Reshaping an antibody against a Hyphomonas TIGR02301 family protein

An arginine on a helix of the TIGR02301 family protein from Hyphomonas sp. meets all three heavy-chain binding loops of our starting antibody Fv. Every structure and every effect on binding described here comes from calculation, with nothing measured at the bench.

Target sequence: MYKARFHGLLLSALLMAGASAAQGTLPLRGPDYFRDASELASTLGSAHAIRVRCNGREDQYWRQYMADMLSYEAPNRGALRTSLVDQFNDAYQDVSRQYLSCDNNAVEAEARYARQGQEISERMAMHYFPKRPD

Starting antibody: VH: EVQLVESGAEVKKPGSSVKVSCKASGDTFSKDAISWVRQAPGQGLEWMGGIDLLFGVENYAQKFQGRVTITADESTSTAYMELSSLRSEDTAVYYCARLDIYATIGNGYIDAEDVWGQGTTVTVSS VL: QSALTQPASVSGSLGQSVTISCTGSSSNIGGRGYVSWYQQHPGKAPNLMIYDSNRASGVSNRFSGSKSGNTASLTISGLQAEDEADYYCSSYVKSVAYVFGGGTKLTVL

Predicted complex (target, then binder):
């Protein structure tokens, strides 16, 4: 299945970002962090909508990814966790309506969401270990 | 393949509380979302609240805020709904349900299958 | 009073079509617009028929859902006796989560 080829690209970057939050001192939580976390939640919801459209409801890959991200980034119940879940759900709904069938456009869109998610995850990893090269 | 089995009927006095259980069969409970829906005699359906176990989020209808508490025990695959300060108008059948919840609690789009408990009758009388 | 308004009853003859309306607002149907439809026979739990304009698993293609603006519609074509039931719309309401309409009794003549 065309979708299966994208699993490995996103998984490593997301796990690294999420693992940092779970293992140590809380990262910097400025406006850039909240924007990135929100964009990641939306990106995962968007990818999930296409994955379900193409592979059916039993394909929970991106939804499980979102749960893993929450466990590292917002492990406690509270406003941040609720906000990220809302953004996942909003994006899921929007994309489900935009892509009514599993055609080439849908497949390419999930690929774009997967690449976007990897980029966001790498950016969030830099926020956990801030560097001042100059 | 998923079944929801609720606890038995209850008769309660005004001012007391009731706690209804909903035991799920199958191996997906920790990834599920469970809603509670009630129906008074001759009346329509009324969503009370729900809990998303995968995302660890819960929501309550505003009408029941402060009186309803929804919890879950993953080790027994059981959800609970507790309604306090009971009144006669709380007399109803109480359903637990695994709804298509992508718009409700974030289970994502689930293709085409709801599951409902058999309903628990709660009668509140003096 | 529900945020989603349905007619109390509708009727149709065997073999004909009937449409049940569900009117909300820009904060639910008119906004993000997730709408589901449930069928309930007497003494039974409800059963999902339509979710966001898609048919639930095992539901006849005689059932279809649509929406326009603040109004969602359930259309049942080729009416059969077993279609006689109560029908509820539902919608996602951000921050409140979920709401049902007041229900519509369908009588098949």
């Amino acid at each position: 299945m065309y979708k299966a080829r994208f699993h490995g690209l996103l998984l490593s970057a997301l796990l690294m970002a999420g693992a940092s939050a779970a293992q140590g001192t809380l990262p910097l939580r400025g406006p850039d962090y909240f924007r990135d976390a929100s964009e990641l939640a939306s990106t995962l919801g968007s990818a999930h909508a296409i994955r379900v459209r193409c592979n059916g409801r039993e394909d929970q890959y991106w939804r499980q990814y979102m749960a893993d991200m929450l466990s590292y980034e917002a492990p406690n119940r509270g406003a941040l966790r609720t906000s990220l879940v809302d953004q996942f759900n909003d994006a899921y709904q929007d994309v489900s309506r935009q892509y009514l069938s599993c055609d080439n456009n849908a497949v390419e869109a999930e690929a774009r969401y997967a690449r976007q998610g990897q980029e966001i995850s790498e950016r969030m990893a830099m926020h956990y270990f801030p560097k001042r090269p100059d | 393949e998923v079944q929801l089995v609720e606890s038995g009927a209850e008769v309660k006095k005004p001012g007391s509380s009731v706690k209804v259980s909903c035991k799920a069969s199958g191996d997906t409970f920790s990834k599920d979302a469970i809603s509670w829906v009630r129906q008074a005699p001759g009346q329509g359906l009324e969503w009370m609240g729900g809990i998303d176990l995968l995302f660890g989020v819960e929501n309550y209808a505003q009408k029941f805020q402060g009186r309803v508490t929804i919890t879950a025990d993953e080790s027994t695959s059981t959800a609970y709904m507790e309604l306090s300060s009971l009144r006669s108008e709380d007399t109803a059948v109480y359903y637990c349900a695994r709804l298509d919840i992508y718009a409700t609690i974030g289970n994502g789009y689930i293709d085409a299958e709801d599951v409902w408990g058999q309903g628990t009758t709660v009668t509140v009388s003096s | 009073q529900s945020a989603l308004t349905q007619p109390a009853s509708v009727s149709g003859s065997l073999g004909q079509s009937v449409t049940i309306s569900c009117t909300g607002s820009s904060s639910n149907i008119g906004g993000r617009g997730y709408v589901s439809w449930y069928q309930q026979h007497p003494g039974k739990a409800p059963n999902l028929m339509i979710y966001d304009s898609n048919r639930a698993s095992g539901v006849s293609n005689r059932f279809s859902g649509s929406k326009s603006g603040n109004t969602a519609s359930l259309t049942i074509s080729g009416l059969q006796a077993e279609d006689e039931a109560d029908y509820y719309c539902s919608s996602y309401v951000k921050s409140v989560a979920y709401v049902f309409g007041g229900g519509t009794k369908l009588t098949v003549l």

H: and L: mark the antibody's heavy and light chains, each numbered sequentially, and target residues carry no prefix. That arginine, Arg63, forms a salt bridge with H:Asp52. Beside it, H:Phe55 lies against a largely hydrophobic patch, while the light chain faces the charges of Asp90, Asp94 and Arg97. Each trial modifies the current lead, initially this starting design.

1. Q: H:Gly56, in CDR-H2, only grazes Arg81. What does H:Gly56Leu do?

A: Predicted affinity rises, and this becomes the current lead. The leucine merely brushes Arg77 and Arg81, while H:Ile110 gains contact with Arg53 elsewhere. Local contacts explain little, though replacing flexible glycine may steady the loop.

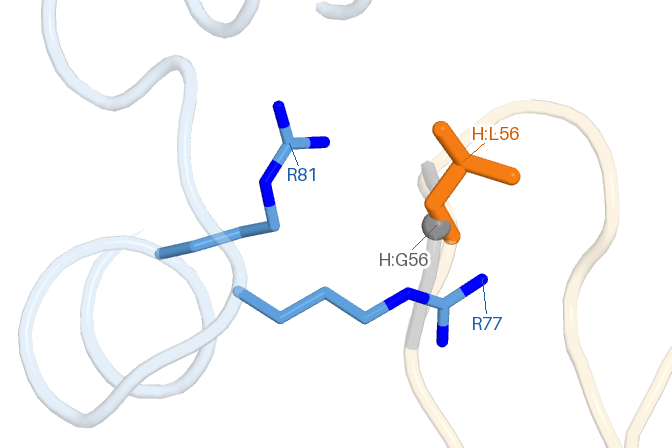
H:Gly56Leu near Arg77 and Arg81, with the old residue in gray, the new one in orange and target residues in blue. Each close-up shows one of several predicted models, with close polar atoms joined by dashes; only those that persist from model to model count as bonds in the text.

2. Q: H:Leu56 skims Arg77 and Arg81. In CDR-L1, L:Gly31 has no stable partner and L:Gly33 makes a backbone hydrogen bond with Arg97. How do H:Leu56Phe, L:Gly31Thr and L:Gly33Tyr fare together?

A: They score far below the current lead. The phenylalanine and threonine add no contacts. The tyrosine hydrogen-bonds to Asp90 and leans on Gln93, but the Arg97 bond disappears. Glycine may suit this turn better, although the combined changes leave the cause open.

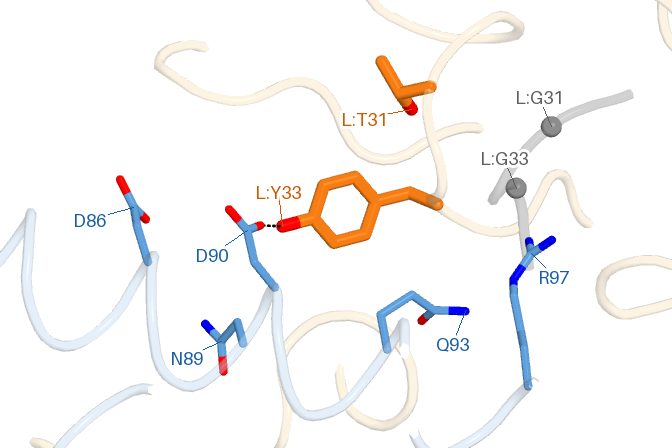
L:Gly33Tyr and L:Gly31Thr, with target residues including Asp90, Gln93 and Arg97.

3. Q: L:Asp52, in CDR-L2, forms a salt bridge with Arg97. What follows from L:Asp52Ile?

A: The variant underperforms in silico. Isoleucine finds no lasting partner, and H:Ile110 loses touch with Arg53. The likely cost is the charge pair, which a hydrocarbon side chain cannot replace.

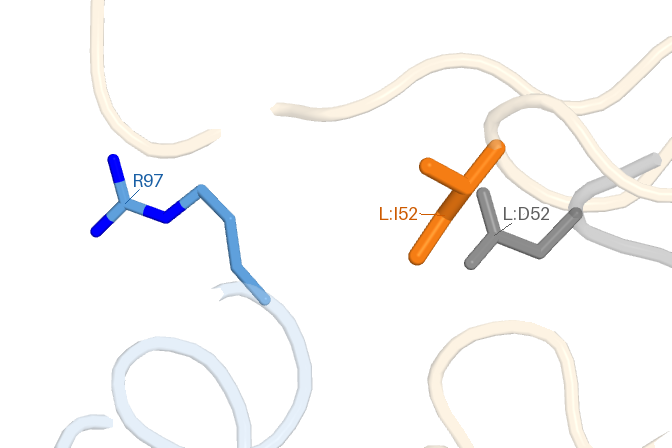
L:Asp52Ile beside the target's Arg97.

4. Q: H:Ile51, in CDR-H2, makes no consistent contact with the target. Does H:Ile51Leu matter?

A: It is predicted to be tolerated, scoring about level with the current lead, and is not kept. Leucine also stays clear of the target, so this exchange of similar side chains probably leaves the binding surface alone.

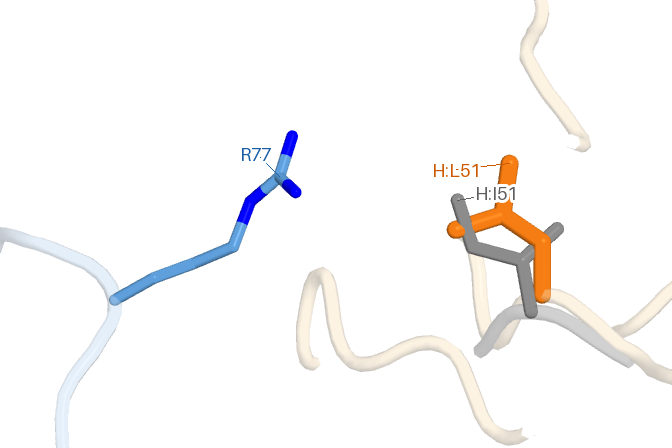
H:Ile51Leu, with Arg77 in view.

5. Q: H:Leu54 rests against Arg63 and Ala67, L:Tyr34 lightly meets Gln93 and Arg97, and L:Lys94 in CDR-L3 pairs with Asp90. What comes of H:Leu54Asn, L:Tyr34Trp and L:Lys94Glu?

A: The combination is predicted to be severely damaging. The complex cannot be modelled reliably, so new contacts are unknown. Placing glutamate near Asp90, making a hydrophobic contact polar and enlarging a ring could each contribute.

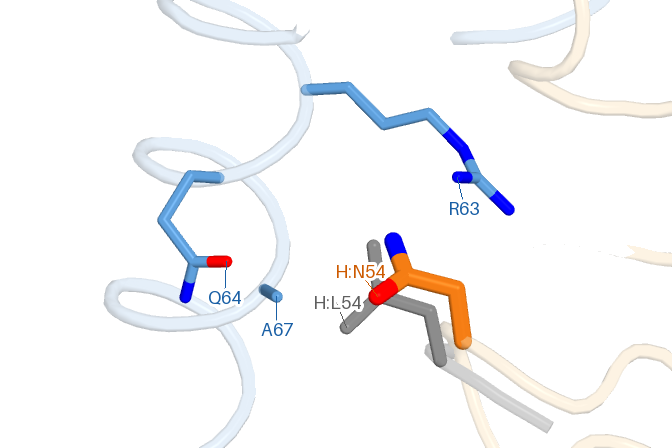
H:Leu54Asn, shown with Arg63, Gln64 and Ala67.

6. Q: H:Phe55 nestles among Arg63, Met66, Ala67, Leu70, Val85 and Phe88. In CDR-H3, H:Thr104 grazes Asn89 and Tyr92, and H:Gly106 grazes His48 and Tyr92. What about H:Phe55Ala, H:Thr104His and H:Gly106Ser?

A: Predicted affinity falls. Alanine retains only Val85, and the backbone hydrogen bond from this position to Arg81 goes. Histidine makes little contact, while serine hydrogen-bonds with His48 and Asn89 and lies against Tyr92. These additions apparently cannot make up for the missing ring.

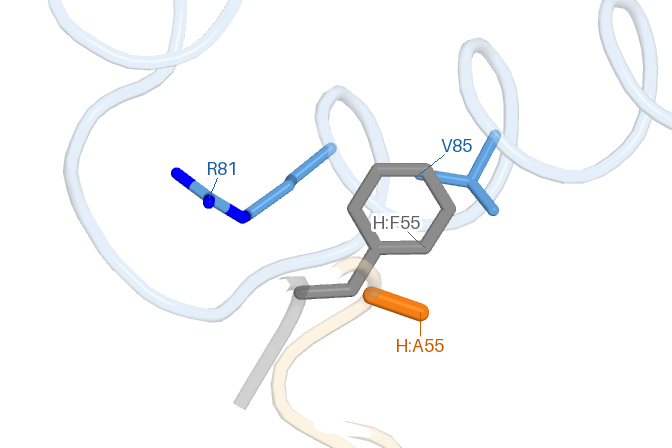
H:Phe55Ala near Arg81 and Val85, with the earlier antibody overlaid on the new pose.

7. Q: Starting again with H:Phe55 in its patch and H:Gly106 near His48 and Tyr92, how does H:Phe55Ala do with H:Gly106Thr?

A: This pair scores below the current lead. Threonine makes a backbone hydrogen bond with His48 and presses against Asn89 and Tyr92, but alanine scarcely reaches Arg81, and H:Val57 loses Val85. The vacated hydrophobic patch is again the likely problem.

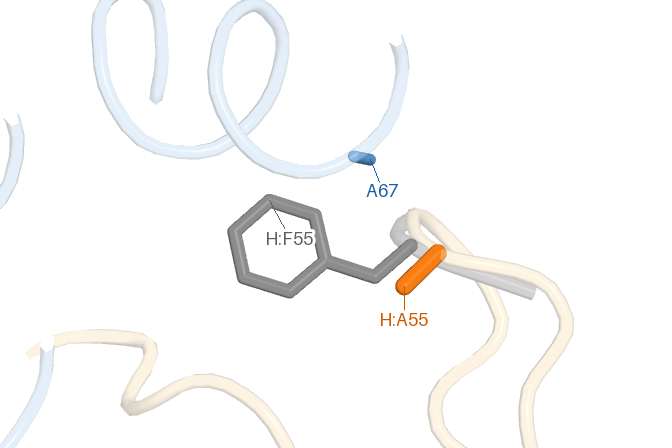
H:Phe55Ala and Ala67, with the earlier antibody superimposed on the new pose.

8. Q: What if the same patch-covering phenylalanine and lightly engaged glycine both become branched hydrophobic residues, through H:Phe55Val and H:Gly106Ile?

A: Predicted affinity falls steeply, and no dependable bound arrangement emerges. Valine may be too short to replace the ring, and isoleucine may strain CDR-H3. Neither change is tested alone.

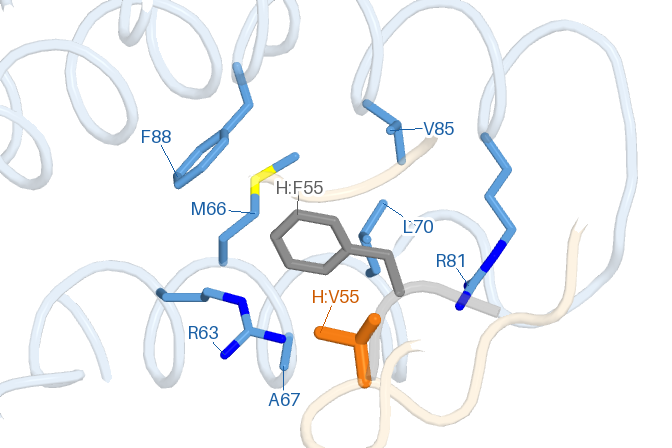
H:Phe55Val amid target residues including Met66, Leu70, Val85 and Phe88.

9. Q: H:Leu54 sits against Arg63 and Ala67, while H:Glu113 in CDR-H3 just reaches Arg57. What is the effect of H:Leu54Gly with H:Glu113Arg?

A: The design underperforms badly in silico. Glycine keeps only faint contact with the leucine's partners, the arginine finds no steady partner, and H:Ile110 leaves Arg53. Lost hydrophobic packing and added positive charge near Arg57 are both plausible causes.

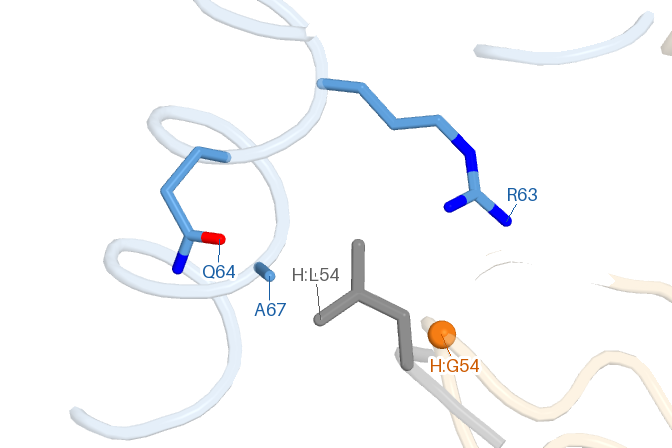
H:Leu54Gly opposite Arg63, Gln64 and Ala67.

10. Q: Within CDR-H3, H:Ile101 and H:Ile105 have no sustained target contact, and H:Ala112 brushes Arg57. How do H:Ile101Pro, H:Ile105Pro and H:Ala112Ser play out?

A: They are predicted to be strongly advantageous, and all enter the current lead. The antibody shifts, with H:Pro105 settling against Phe88, Asn89 and Tyr92. H:Pro101 only skims Tyr92, as H:Ser112 does Arg57. On the light chain, L:Tyr92 gains a hydrogen bond to Asn89, and L:Ser95 a backbone one to Asp86. Prolines restrict the backbone and may favor a better-fitting loop, but no single change can take the credit.

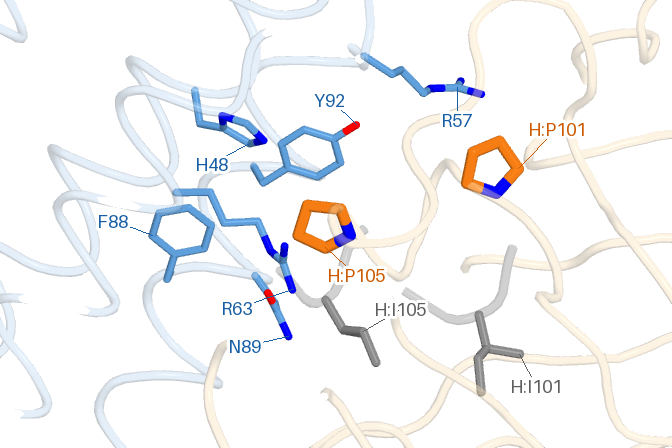
H:Ile105Pro and H:Ile101Pro with target residues including Phe88, Asn89 and Tyr92, the earlier antibody overlaid on the new pose.

11. Q: H:Ile110, in CDR-H3, now makes only glancing contact with Gly56 and Arg57. What happens with H:Ile110Gly?

A: Predicted affinity is essentially unchanged, and the current lead stays. Glycine remains just within reach of Arg57. H:Pro101 gains a backbone hydrogen bond to the target's Tyr92, while L:Tyr92 loses its bond to Asn89. The isoleucine side chain seems to contribute little here.

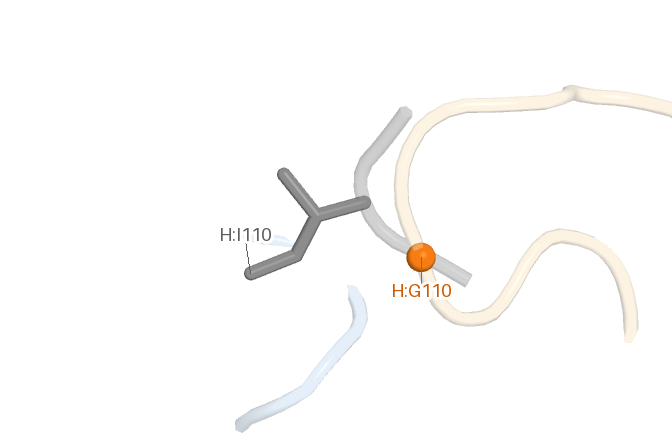
H:Ile110Gly, with the earlier antibody overlaid on the new pose and no target residue near enough to draw.

12. Q: L:Arg32 forms salt bridges with Asp90 and Asp94, L:Tyr34 lies against Gln93 and hydrogen-bonds to Arg97, and L:Tyr92 bonds to Asn89. What do L:Arg32His, L:Tyr34Asp and L:Tyr92Gln bring?

A: The result scores far below the current lead. Histidine still touches both aspartates and hydrogen-bonds to Asp94, but the salt bridges vanish. The new aspartate pairs with Arg97, and the glutamine bonds to Gln93. These polar contacts probably fail to repay the loss of arginine's charge and both aromatic rings.

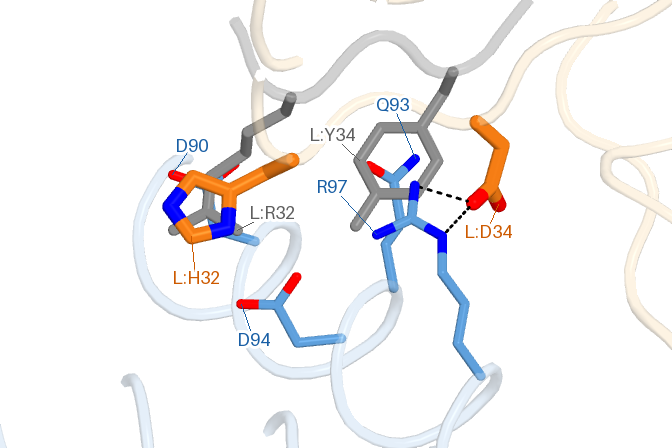
L:Arg32His and L:Tyr34Asp facing Asp90, Gln93, Asp94 and Arg97.

13. Q: H:Glu58, in CDR-H2, has a salt bridge to Arg77 in a target loop. Where does H:Glu58Arg take the design?

A: Predicted affinity falls sharply. The new arginine sits close to Arg77, and although H:Asp111 gains a salt bridge to Arg57, contacts with Gln60 and Asn89 are lost. Turning attraction into repulsion is the simplest explanation for this single change.

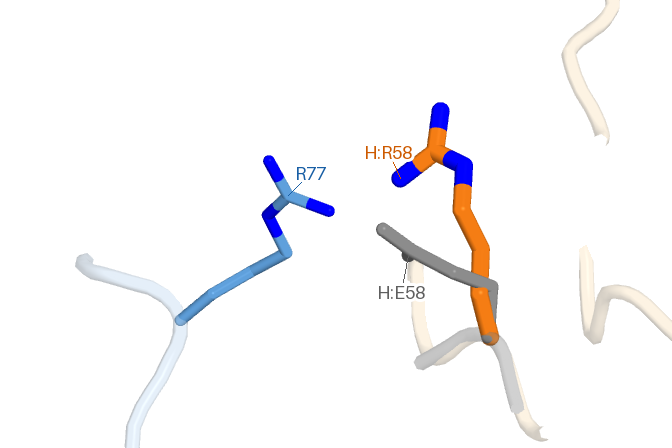
H:Glu58Arg next to Arg77.

14. Q: H:Leu56 brushes Arg77 and Arg81, H:Pro105 rests on Phe88, Asn89 and Tyr92, and L:Tyr92 bonds to Asn89. How does the antibody respond to H:Leu56Gly, H:Pro105Phe and L:Tyr92Lys?

A: It underperforms by a wide margin in silico. The pose moves, and glycine makes a backbone hydrogen bond with Arg77. Phenylalanine only grazes Val52, Arg57 and Tyr92, while lysine hovers near Asn89 and Gln93 without the hydrogen bond. Several supports seem to weaken together, so blame cannot be assigned.

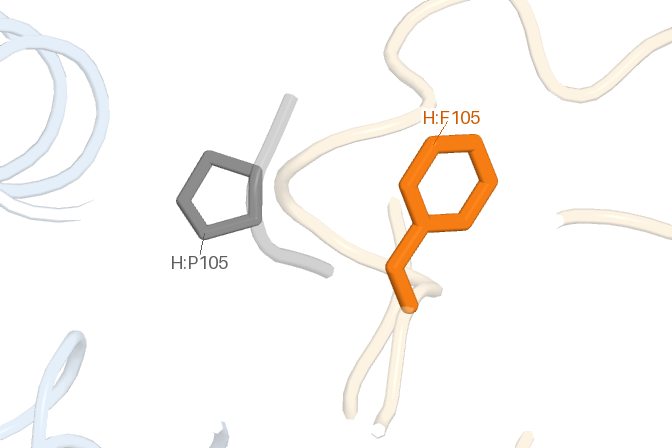
H:Pro105Phe, with the earlier antibody superimposed on the new pose and no target residue within drawing range.

15. Q: H:Lys31, in CDR-H1, touches Gln60 and makes a backbone hydrogen bond with Arg63, while H:Gly108 in CDR-H3 skims Arg57. What of H:Lys31Arg plus H:Gly108Leu?

A: The pair is predicted to be damaging. Arginine keeps the Arg63 bond, and leucine takes over the Gln60 contact. Across the interface, CDR-L3 loses hydrogen bonds to Asn89 and Asp86, suggesting that the added bulk disturbs how the light chain sits.

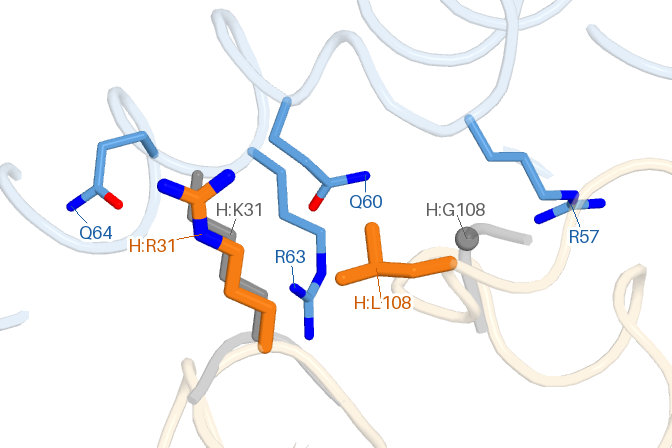
H:Lys31Arg and H:Gly108Leu with Arg57, Gln60, Arg63 and Gln64.

16. Q: L:Ser95, in CDR-L3, hydrogen-bonds to Asp86 through both backbone and side chain. How does L:Ser95Glu compare?

A: It scores below the current lead. Glutamate holds no steady contact, the antibody shifts, and the salt bridge from L:Asp52 to Arg97 is among the losses. A longer, negative side chain is probably a poor neighbor for Asp86, which can accept a hydrogen bond from serine's hydroxyl.

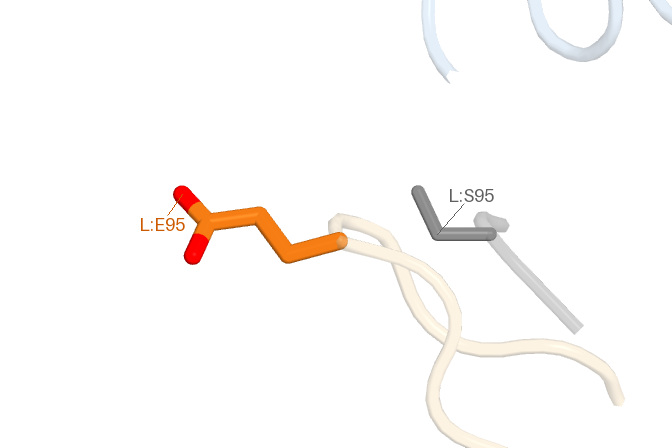
L:Ser95Glu, with the earlier antibody overlaid on the new pose and no target residue close enough to show.

17. Q: H:Pro105 lies against Phe88, Asn89 and Tyr92, and H:Gly106 now lightly meets Arg63. What results from H:Pro105Phe with H:Gly106Lys?

A: The variant outperforms the current lead in silico and replaces it. Phenylalanine rests against Arg53 and Leu100, with a backbone hydrogen bond to Arg53, while lysine has no stable partner. H:Thr104 gains contact with Val52 and a hydrogen bond to Arg53, and H:Asp111 bonds to the backbone of Arg57. The loop appears to find a new footing, though either change could drive that. H:Pro105Phe also features in trial 14, so its value may depend on the changes around it.

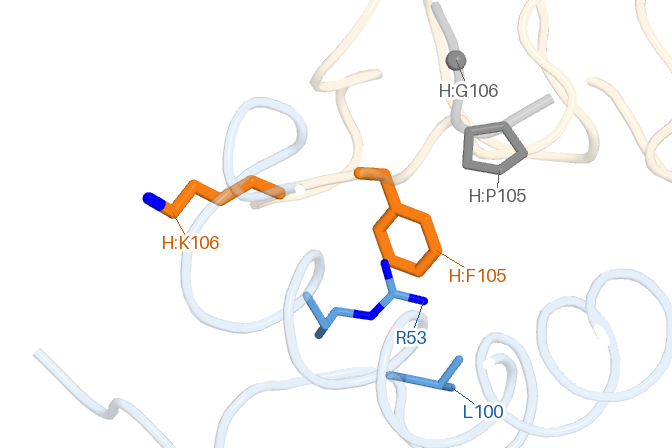
H:Pro105Phe and H:Gly106Lys with Arg53 and Leu100, the earlier antibody superimposed on the new pose.

The best design comes from trial 17, and its predicted affinity is far above that of the start. It carries H:Gly56Leu, H:Ile101Pro, H:Ile105Phe, H:Gly106Lys and H:Ala112Ser, with the light chain unchanged.

Final antibody: VH: EVQLVESGAEVKKPGSSVKVSCKASGDTFSKDAISWVRQAPGQGLEWMGGIDLLFLVENYAQKFQGRVTITADESTSTAYMELSSLRSEDTAVYYCARLDPYATFKNGYIDSEDVWGQGTTVTVSS VL: QSALTQPASVSGSLGQSVTISCTGSSSNIGGRGYVSWYQQHPGKAPNLMIYDSNRASGVSNRFSGSKSGNTASLTISGLQAEDEADYYCSSYVKSVAYVFGGGTKLTVL

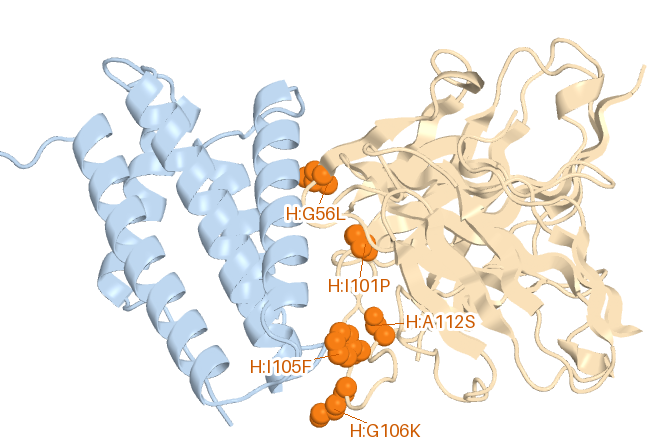
The final complex, with the target in pale blue, the antibody in pale orange and side chains that differ from the start as orange spheres.

What does this target want? The predictions favor an aromatic anchor at H:Phe55, covering Met66, Ala67, Leu70, Val85 and Phe88, flanked by hydrophobic H:Leu54 and H:Val57. Around it, acidic side chains meet the target's arginines: H:Asp52 with Arg63, H:Glu58 with Arg77, H:Asp100 with Arg57 and L:Asp52 with Arg97. The target's own acids suit positive L:Arg32 at Asp90 and Asp94, and the small hydroxyl of L:Ser95 at Asp86.

In CDR-H3, the favored loop contains H:Pro101, sets H:Tyr102 against Arg63, Phe88, Asn89 and Tyr92, and reaches Val52, Arg53 and Leu100 through H:Thr104 and H:Phe105. L:Tyr34 and L:Tyr92 add ring contacts with Gln93 and hydrogen bonds to Ser96 and Asn89, respectively.

The clearest predicted hazards are removing the acid that faces Arg97 and placing like charges beside Arg77 or Asp86. Shrinking H:Leu54 or H:Phe55 and replacing the light chain's contacting arginine and tyrosines also look unfavorable, although that evidence comes only from combined changes.